# Minibinder variants against ApaG

The target was protein ApaG from Pseudomonadota.

Target sequence: MAQPRFDCSVRVQYLEDRSEPPDGPYAFSYTVTVRNTGDIAAQLVARHWIVTDAQGQVEEVRGLAVVGHQPLLAPGESFEYTSWTMIATPFGRMRGTFFCMTEDAHAFEAPVPEFALVSPGQLH

Starting binder: SDEEVEEELKELIEKAFEEMVESKDVNKGFEKIEKEFEKFVENKGKKLRRRLAKVFLEESNKLWEKLKEKLKKEAKTKEDKLKFRKILYQ

Structure prediction before any mutation:
């Protein structure tokens, strides 16, 4: 039986030139790497993001594709993309899942582990 | 027939997108579609899974592009545009 699996990792960058401290918004880019660690080719079809700011406000985003791409990844293959988000506070957290479909048409979800959105000013 | 099952899936997807437009709740609409695809295949056509997946992807992508254009045209305020930009491209 095939074992579909995408492993996801994220790196984040604060976007000073698109942020407006101290009242907000605070903008961040995030670069997602999606790697097929399973044994069957699969396509990334849709995304689901949950973004939480420091005040507890939660924003949920769903849609097809990631920045216009629905990559079909063979075992061992990776896809990387960068997008951006904004929150009202100098820090927050983001997590999600990707809705995926194997080449033999079985759906599965790939989790994106929660990651922090932190502006440099929070280090003080 | 196989073609009738494919058309039934197309109609299910079209209806879900129409509901998204009317309710302006894209998040809930996609959650529903993702859950219903697997149910549809289990109930109507395990043998047709590959064909139904192709129909699902092609029809969903086509309607998604139309939905994005409609939401862009209907966004009037800065707040509307920001909200839809988050939905459309994140």
């Amino acid at each position: 039986m095939a074992q579909p699996r995408f492993d996801c990792s994220v790196r984040v960058q604060y976007l000073e030139d698109r942020s407006e401290p101290p009242d907000g918004p605070y903008a961040f880019s995030y670069t997602v790497t999606v790697r097929n660690t399973g044994d069957i080719a699969a396509q990334l079809v849709a995304r689901h993001w949950i973004v939480t700011d420091a005040q507890g406000q939660v924003e949920e985003v769903r849609g097809l594709a990631v920045v216009g791409h629905q990559p079909l990844l063979a075992p061992g293959e990776s896809f990387e993309y960068t997008s951006w988000t904004m929150i009202a506070t100098p820090f927050g957290r983001m997590r999600g899942t990707f809705f995926c479909m194997t080449e033999d048409a079985h759906a599965f979800e790939a989790p994106v582990p929660e990651f922090a959105l932190v502006s440099p000013g929070q280090l003080h | 027939s196989d073609e009738e099952v494919e058309e039934e899936l197309k109609e299910l997807i079209e209806k879900a997108f129409e509901e998204m437009v009317e309710s302006k709740d894209v998040n809930k609409g996609f959650e529903k579609i993702e859950k219903e695809f697997e149910k549809f295949v289990e109930n109507k056509g395990k043998k047709l899974r590959r064909r139904l997946a192709k129909v699902f992807l092609e029809e969903s992508n086509k309607l998604w592009e139309k939905l994005k254009e409609k939401l862009k045209k209907e966004a009037k305020t800065k707040e509307d545009k920001l909200k839809f930009r988050k939905i459309l491209y994140q």

All structures and binding effects described here were predicted by computation, and none was measured.

## 1. N27H

Binder Asn27, on helix 2, hydrogen-bonded to the backbone of target Glu60 and Arg62. Against the starting template, histidine was computed to be strongly unfavorable. It lay against target His48 in a shifted pose, and binder Phe30 left its original partners. The ring probably could not reproduce the small amide's bonds to the strand.

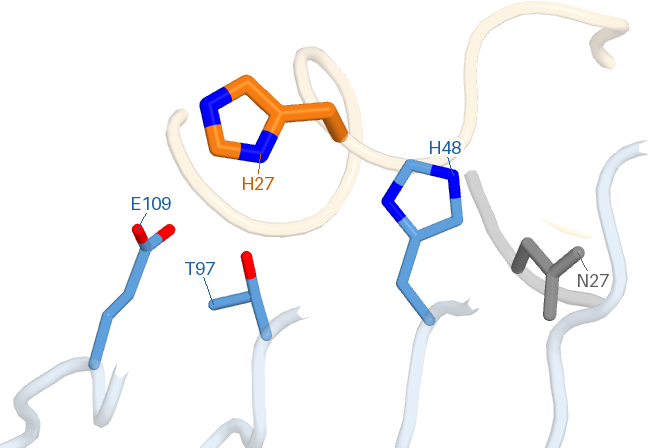
N27H near target His48, Thr97 and Glu109, with the old binder laid onto the new pose (old side chain gray, new orange, target residues blue). Here and below, any dashes link polar atoms that lie close in one sampled model; the text goes by what most predictions agree on, which may be fewer bonds.

## 2. E34Y

Binder Glu34, on helix 2, formed a salt bridge with target Arg62 and touched Phe99, close to the like-charged Glu109. The predicted effect was negative. Tyrosine kept the Phe99 contact and bonded to the backbone of target Cys100, which apparently did not make up for the lost charge pair.

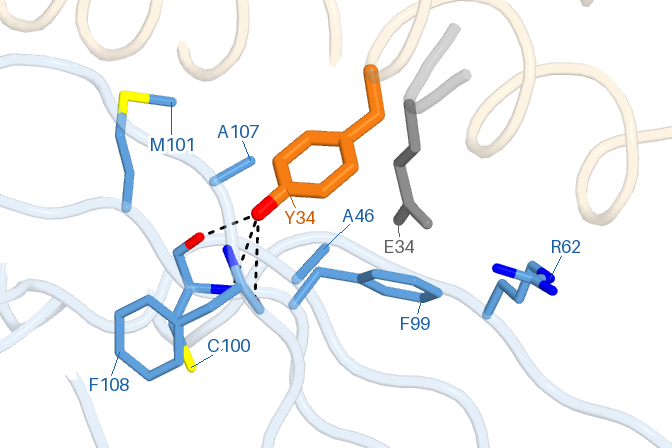
E34Y with target Arg62, Phe99 and Cys100.

## 3. E34I

This step replaced the same glutamate, the partner of target Arg62 and Phe99, with isoleucine. The mutation was computed to be unfavorable. Isoleucine only grazed Phe99 and could not pair with Arg62, again suggesting that the salt bridge mattered.

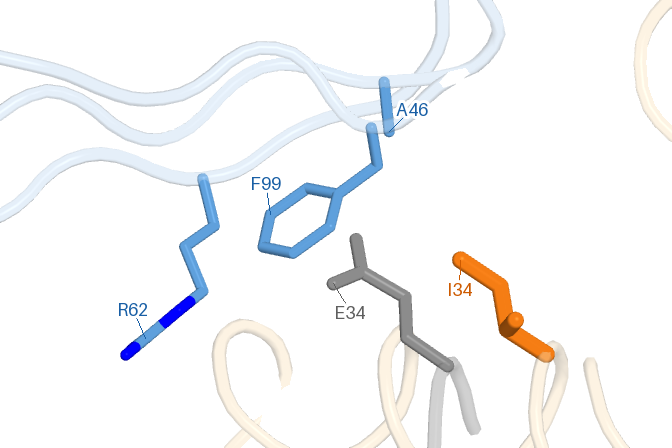
E34I with target Ala46, Arg62 and Phe99.

## 4. E34D

Aspartate shortened binder Glu34 by one carbon while keeping the charge that paired with target Arg62. The predicted effect was strongly negative. The binder could not be placed reliably, so no contacts explained the result, though the acid may need glutamate's reach.

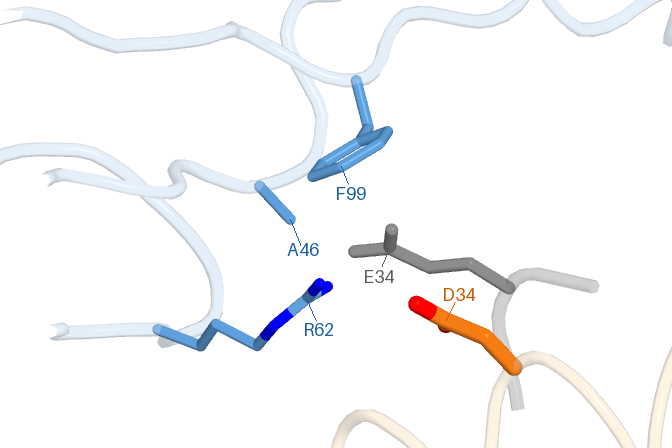
E34D beside target Ala46, Arg62 and Phe99.

## 5. E38N

Binder Glu38, on helix 2, rested against target Ala107 and hydrogen-bonded to its backbone. Asparagine was computed to be highly unfavorable. It lost the bond and scarcely reached Ala107. A short polar side chain probably had little hold on this part of the target.

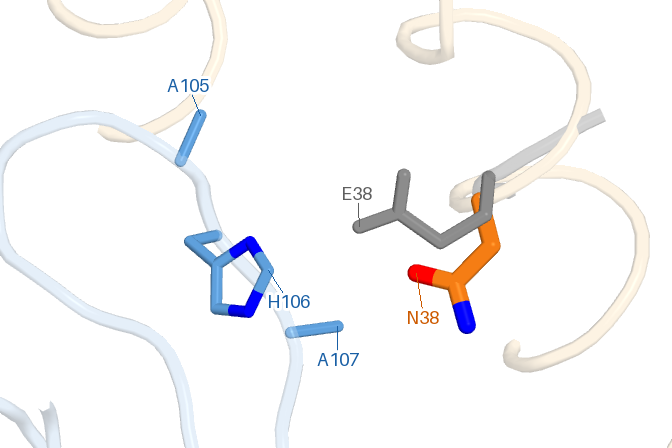
E38N with target Ala105, His106 and Ala107.

## 6. E38D

Binder Glu38, bonded to the backbone of target Ala107, was next exchanged for the shorter acid. This had a negative predicted effect. Like asparagine, aspartate made only marginal contact with Ala107, suggesting that charge alone could not replace close contact with the surface.

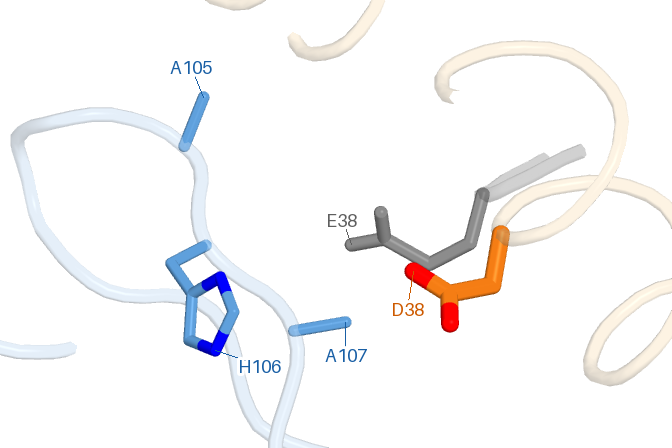
E38D beside target Ala105, His106 and Ala107.

## 7. N27Q+N61Y+Q90D

Binder Asn27 bonded to the target backbone at Glu60 and Arg62, and Asn61 on helix 3 to target Gln70. The binder's terminal Gln90 used its backbone to bond to target Tyr30, Arg47 and Trp49. Together the mutations were computed to be strongly unfavorable. No dependable pose emerged, and this step could not apportion the loss.

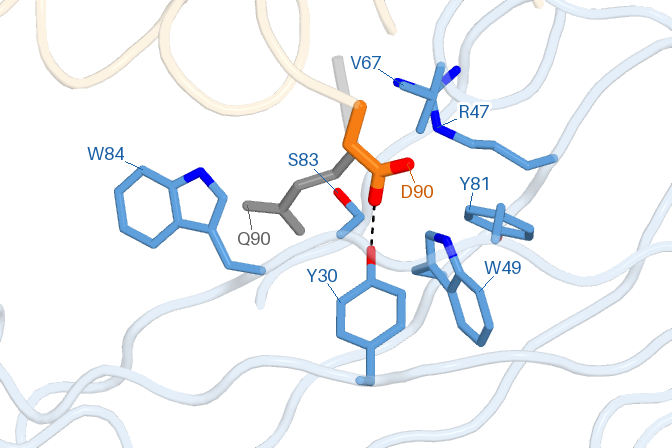
Q90D with target Tyr30, Arg47 and Trp49.

## 8. N61Y

Binder Asn61, the hydrogen-bond partner of target Gln70, was changed alone. The predicted effect was large and negative. Tyrosine lost that bond and merely brushed target Leu64, Gly68 and Gln70. The site seemed to suit a compact amide, and this mutation may have contributed to the previous result.

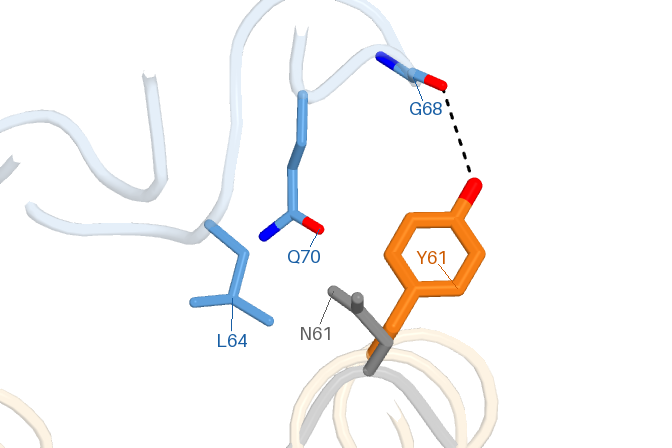
N61Y with target Leu64, Gly68 and Gln70.

## 9. F30I

Binder Phe30, on helix 2, lay across target Arg62, Gly63 and Leu64. Isoleucine was computed to be favorable, and this variant became the template. Ile30 still touched Arg62 and Leu64, while binder Glu31 gained a salt bridge with Arg62. The smaller hydrophobic group may have let that arginine settle between binder Glu31 and Glu34.

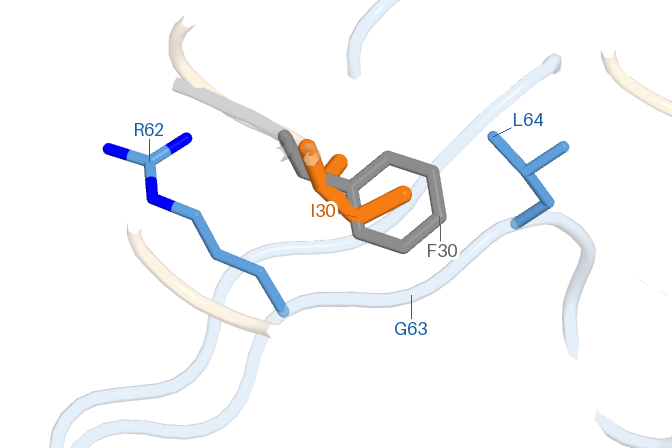
F30I with target Arg62, Gly63 and Leu64.

## 10. R49T+W64Q+Q90Y

On binder helix 3, Arg49 touched target Ala105 and His106, and Trp64 covered target Gly63 and Leu64. Binder Gln90 bonded to target Tyr30, Arg47, Trp49, Trp84 and Thr85. The combined predicted effect was strongly negative. In a shifted pose, Thr49 lost His106, Gln64 lost Gly63, and Tyr90 kept its bonds only to Arg47 and Thr85. Reduced coverage and lost bonds could both have contributed.

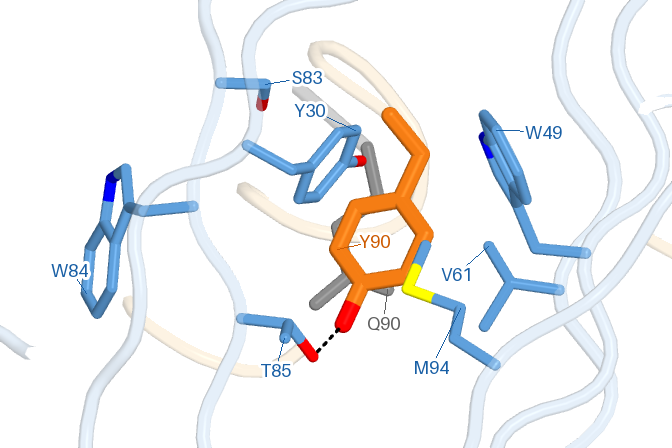
Q90Y with target Trp49, Val61 and Thr85.

## 11. S60N

Binder Ser60, on helix 3, made only glancing contact with target Leu64. Asparagine was computed to be very unfavorable. The complex had no reliable arrangement from which to read a cause, although there may have been too little room for a larger residue.

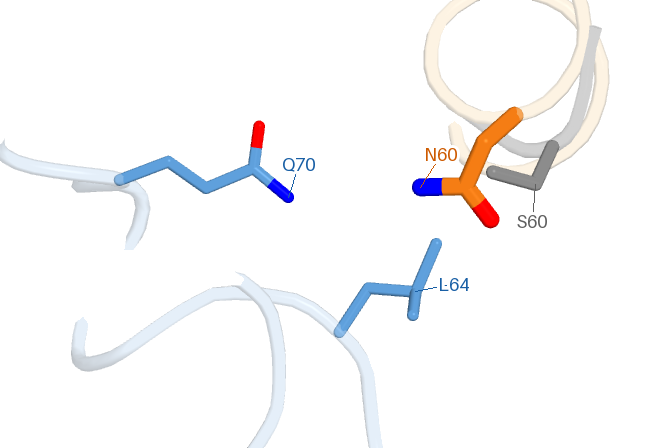
S60N laid onto the earlier design's pose, with target Leu64 and Gln70.

## 12. N61E

A longer, charged residue replaced binder Asn61, which bonded to target Gln70. The predicted effect was strongly negative, and the binder's placement became uncertain. Taken with the tyrosine variant, this suggested that the site needed asparagine's size and bonding geometry.

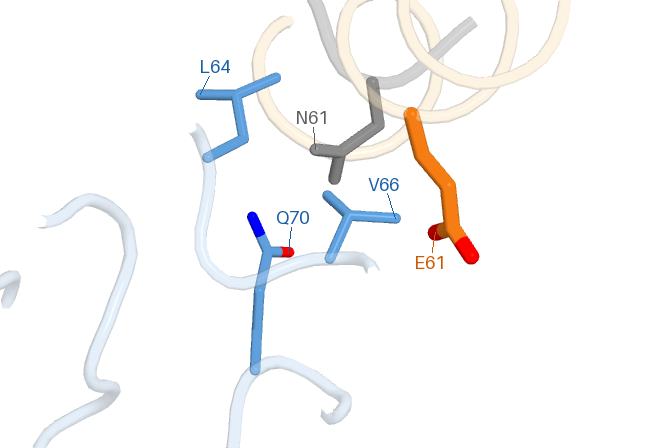
N61E with target Leu64, Val66 and Gln70.

## 13. L82I

Binder Leu82, on helix 4, leaned on target Met86. The mutation was computed to be about neutral, and the template was retained. Isoleucine had no persistent target contact, implying that the contact with Met86 contributed little.

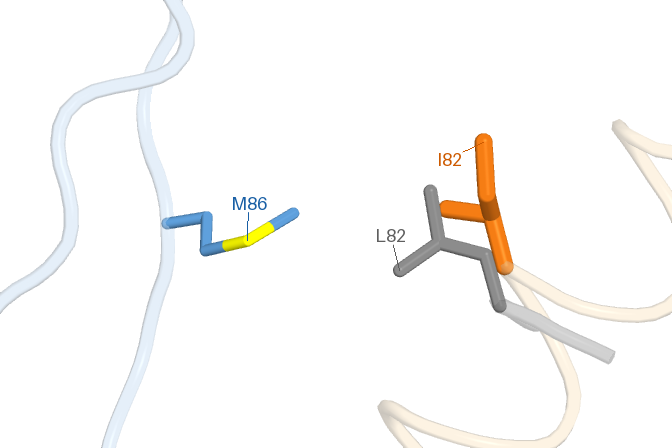
L82I with target Met86.

## 14. I30D+E31A+Q90T

Binder Ile30 touched target Arg62 and Leu64, binder Glu31 paired with that arginine, and Gln90 held the binder's terminus to target Arg47 and its surroundings. A large negative effect was predicted, with no trustworthy pose. Putting a charge at a hydrophobic contact and removing a salt bridge were plausible causes, but neither was isolated.

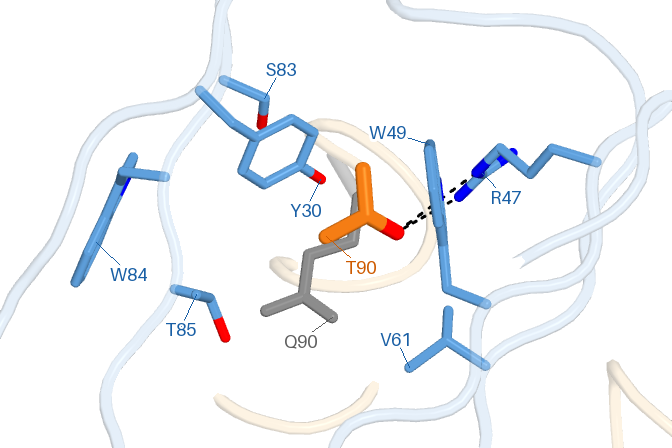
Q90T with target Tyr30, Arg47, Trp49 and Thr85.

## 15. N27Y+R50V+L57I

Binder Asn27 bonded to the backbone of target Glu60 and Arg62. On helix 3, Arg50 touched target Asp104 and Leu57 touched target Val45. The set was computed to be strongly unfavorable. Tyr27 lay along the strand without those bonds, Val50 still met Asp104, and Ile57 only skimmed Val45. The losses at binder positions 27 and 57 were both possible causes.

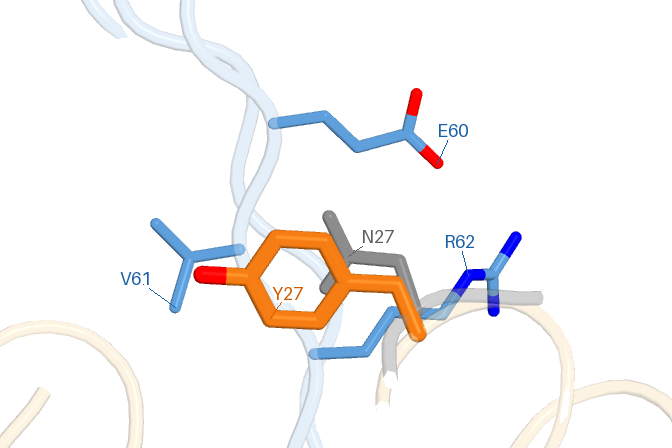
N27Y with target Glu60, Val61 and Arg62.

## 16. L88F

Binder Leu88, on helix 4, lightly touched target Arg47. The predicted effect was strongly positive, and the mutation joined F30I in the template. Phenylalanine touched Arg47 just as lightly, so its own contacts did not explain the gain. Elsewhere, binder Arg85 gained a bond to the backbone of target Trp84, binder Lys86 met target Val61, and binder Ile30 met target Gly63. The ring may have helped seat the helices.

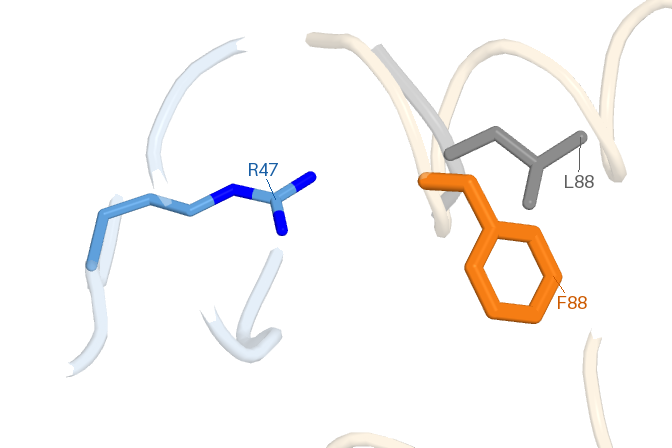
L88F with target Arg47.

## 17. R50M+F56I+Q90W

Binder Arg50 touched target Asp104, Phe56 on helix 3 lay against target Phe99 and Met101, and binder Gln90 bonded to target Arg47 and Thr85. The combination was computed to be unfavorable. Met50 added target Glu103, and Trp90 spread over more surface but lost the Thr85 bond. Ile56 lost Phe99, and binder Phe37 lost Met101. Thinner packing on this hydrophobic patch may have outweighed the additions.

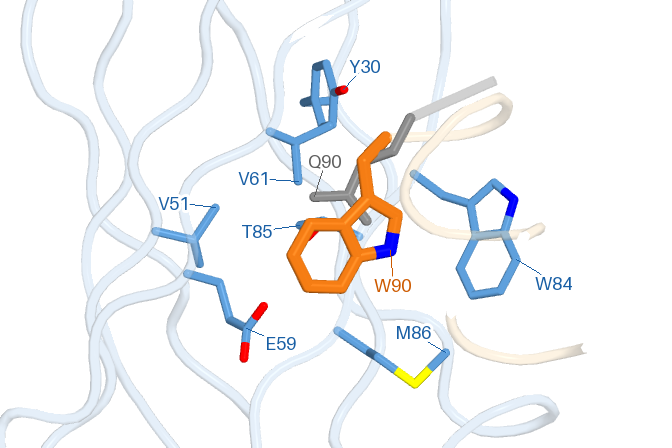
Q90W with target Val51, Glu59, Val61, Thr85 and Met86.

## 18. I33L+E38V+R85H

On binder helix 2, Ile33 had no lasting target contact, while Glu38 now touched target Phe99 and Ala107 without its earlier hydrogen bond. Arg85, on helix 4, lay against target Trp84 and bonded to its backbone. The predicted effect was positive, and all three mutations entered the template.

Leu33 stayed off the target, Val38 kept Phe99, and His85 preserved both interactions with Trp84. Binder Phe37 and Val41 gained contact with target Ala105, so helix 2 may have settled closer there. No single mutation could be credited.

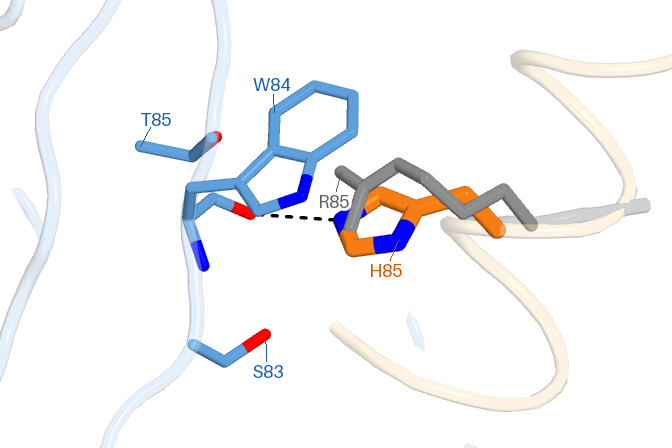
R85H with target Ser83, Trp84 and Thr85.

## 19. E34V+R50L+F88I

Binder Glu34 paired with target Arg62 and touched Phe99, binder Arg50 met target Glu103 and Asp104, and binder Phe88 grazed target Arg47. This step was computed to be unfavorable. Val34 kept only Phe99, Leu50 kept only Asp104, and Ile88 remained peripheral. Earlier single mutations pointed to the lost salt bridge and aromatic ring as likely costs.

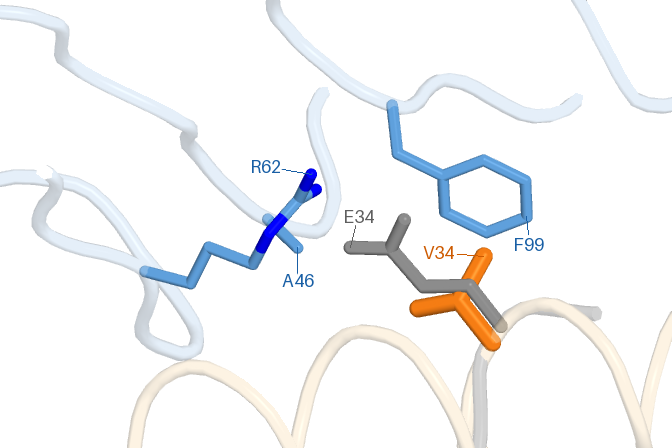
E34V with target Ala46, Arg62 and Phe99.

## Final design

The best design was the template from step 18, carrying F30I+I33L+E38V+R85H+L88F. It was computed to be far more favorable than the start, with a confidently predicted interface.

Final sequence: SDEEVEEELKELIEKAFEEMVESKDVNKGIEKLEKEFVKFVENKGKKLRRRLAKVFLEESNKLWEKLKEKLKKEAKTKEDKLKFHKIFYQ

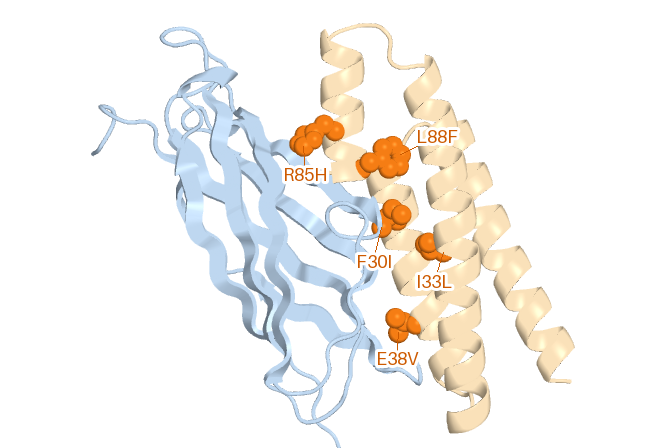
The final complex, with the target pale blue, the binder pale orange and side chains that differ from the start as orange spheres.

## What ApaG wanted from a binder

The predictions favored small amides at binder positions 27 and 61, bonding to the target's Glu60 and Arg62 backbone and to Gln70, respectively. Around target Arg62, they favored a compact hydrophobic isoleucine at binder position 30 and glutamates at 31 and 34.

In the best model, binder Phe37, Val38, Val41, Ala53 and Leu57 covered the nonpolar surface of target Val45, Phe99, Met101 and Ala105. Binder Trp64 covered target Gly63 and Leu64, binder Arg49 bonded to the target backbone at Asp104 and Ala105, and the binder's terminal backbone bonded to target Arg47. Phenylalanine was favored at binder position 88 despite little direct contact, while Leu33, Val38 and His85 were supported only as a group.

The predictions argued against rings at binder positions 27 and 61, glutamate at 61, asparagine at 60, short polar residues at 38, and shortening or neutralizing Glu34. Replacements of binder Gln90 also fared poorly, but were only ever modelled alongside other mutations.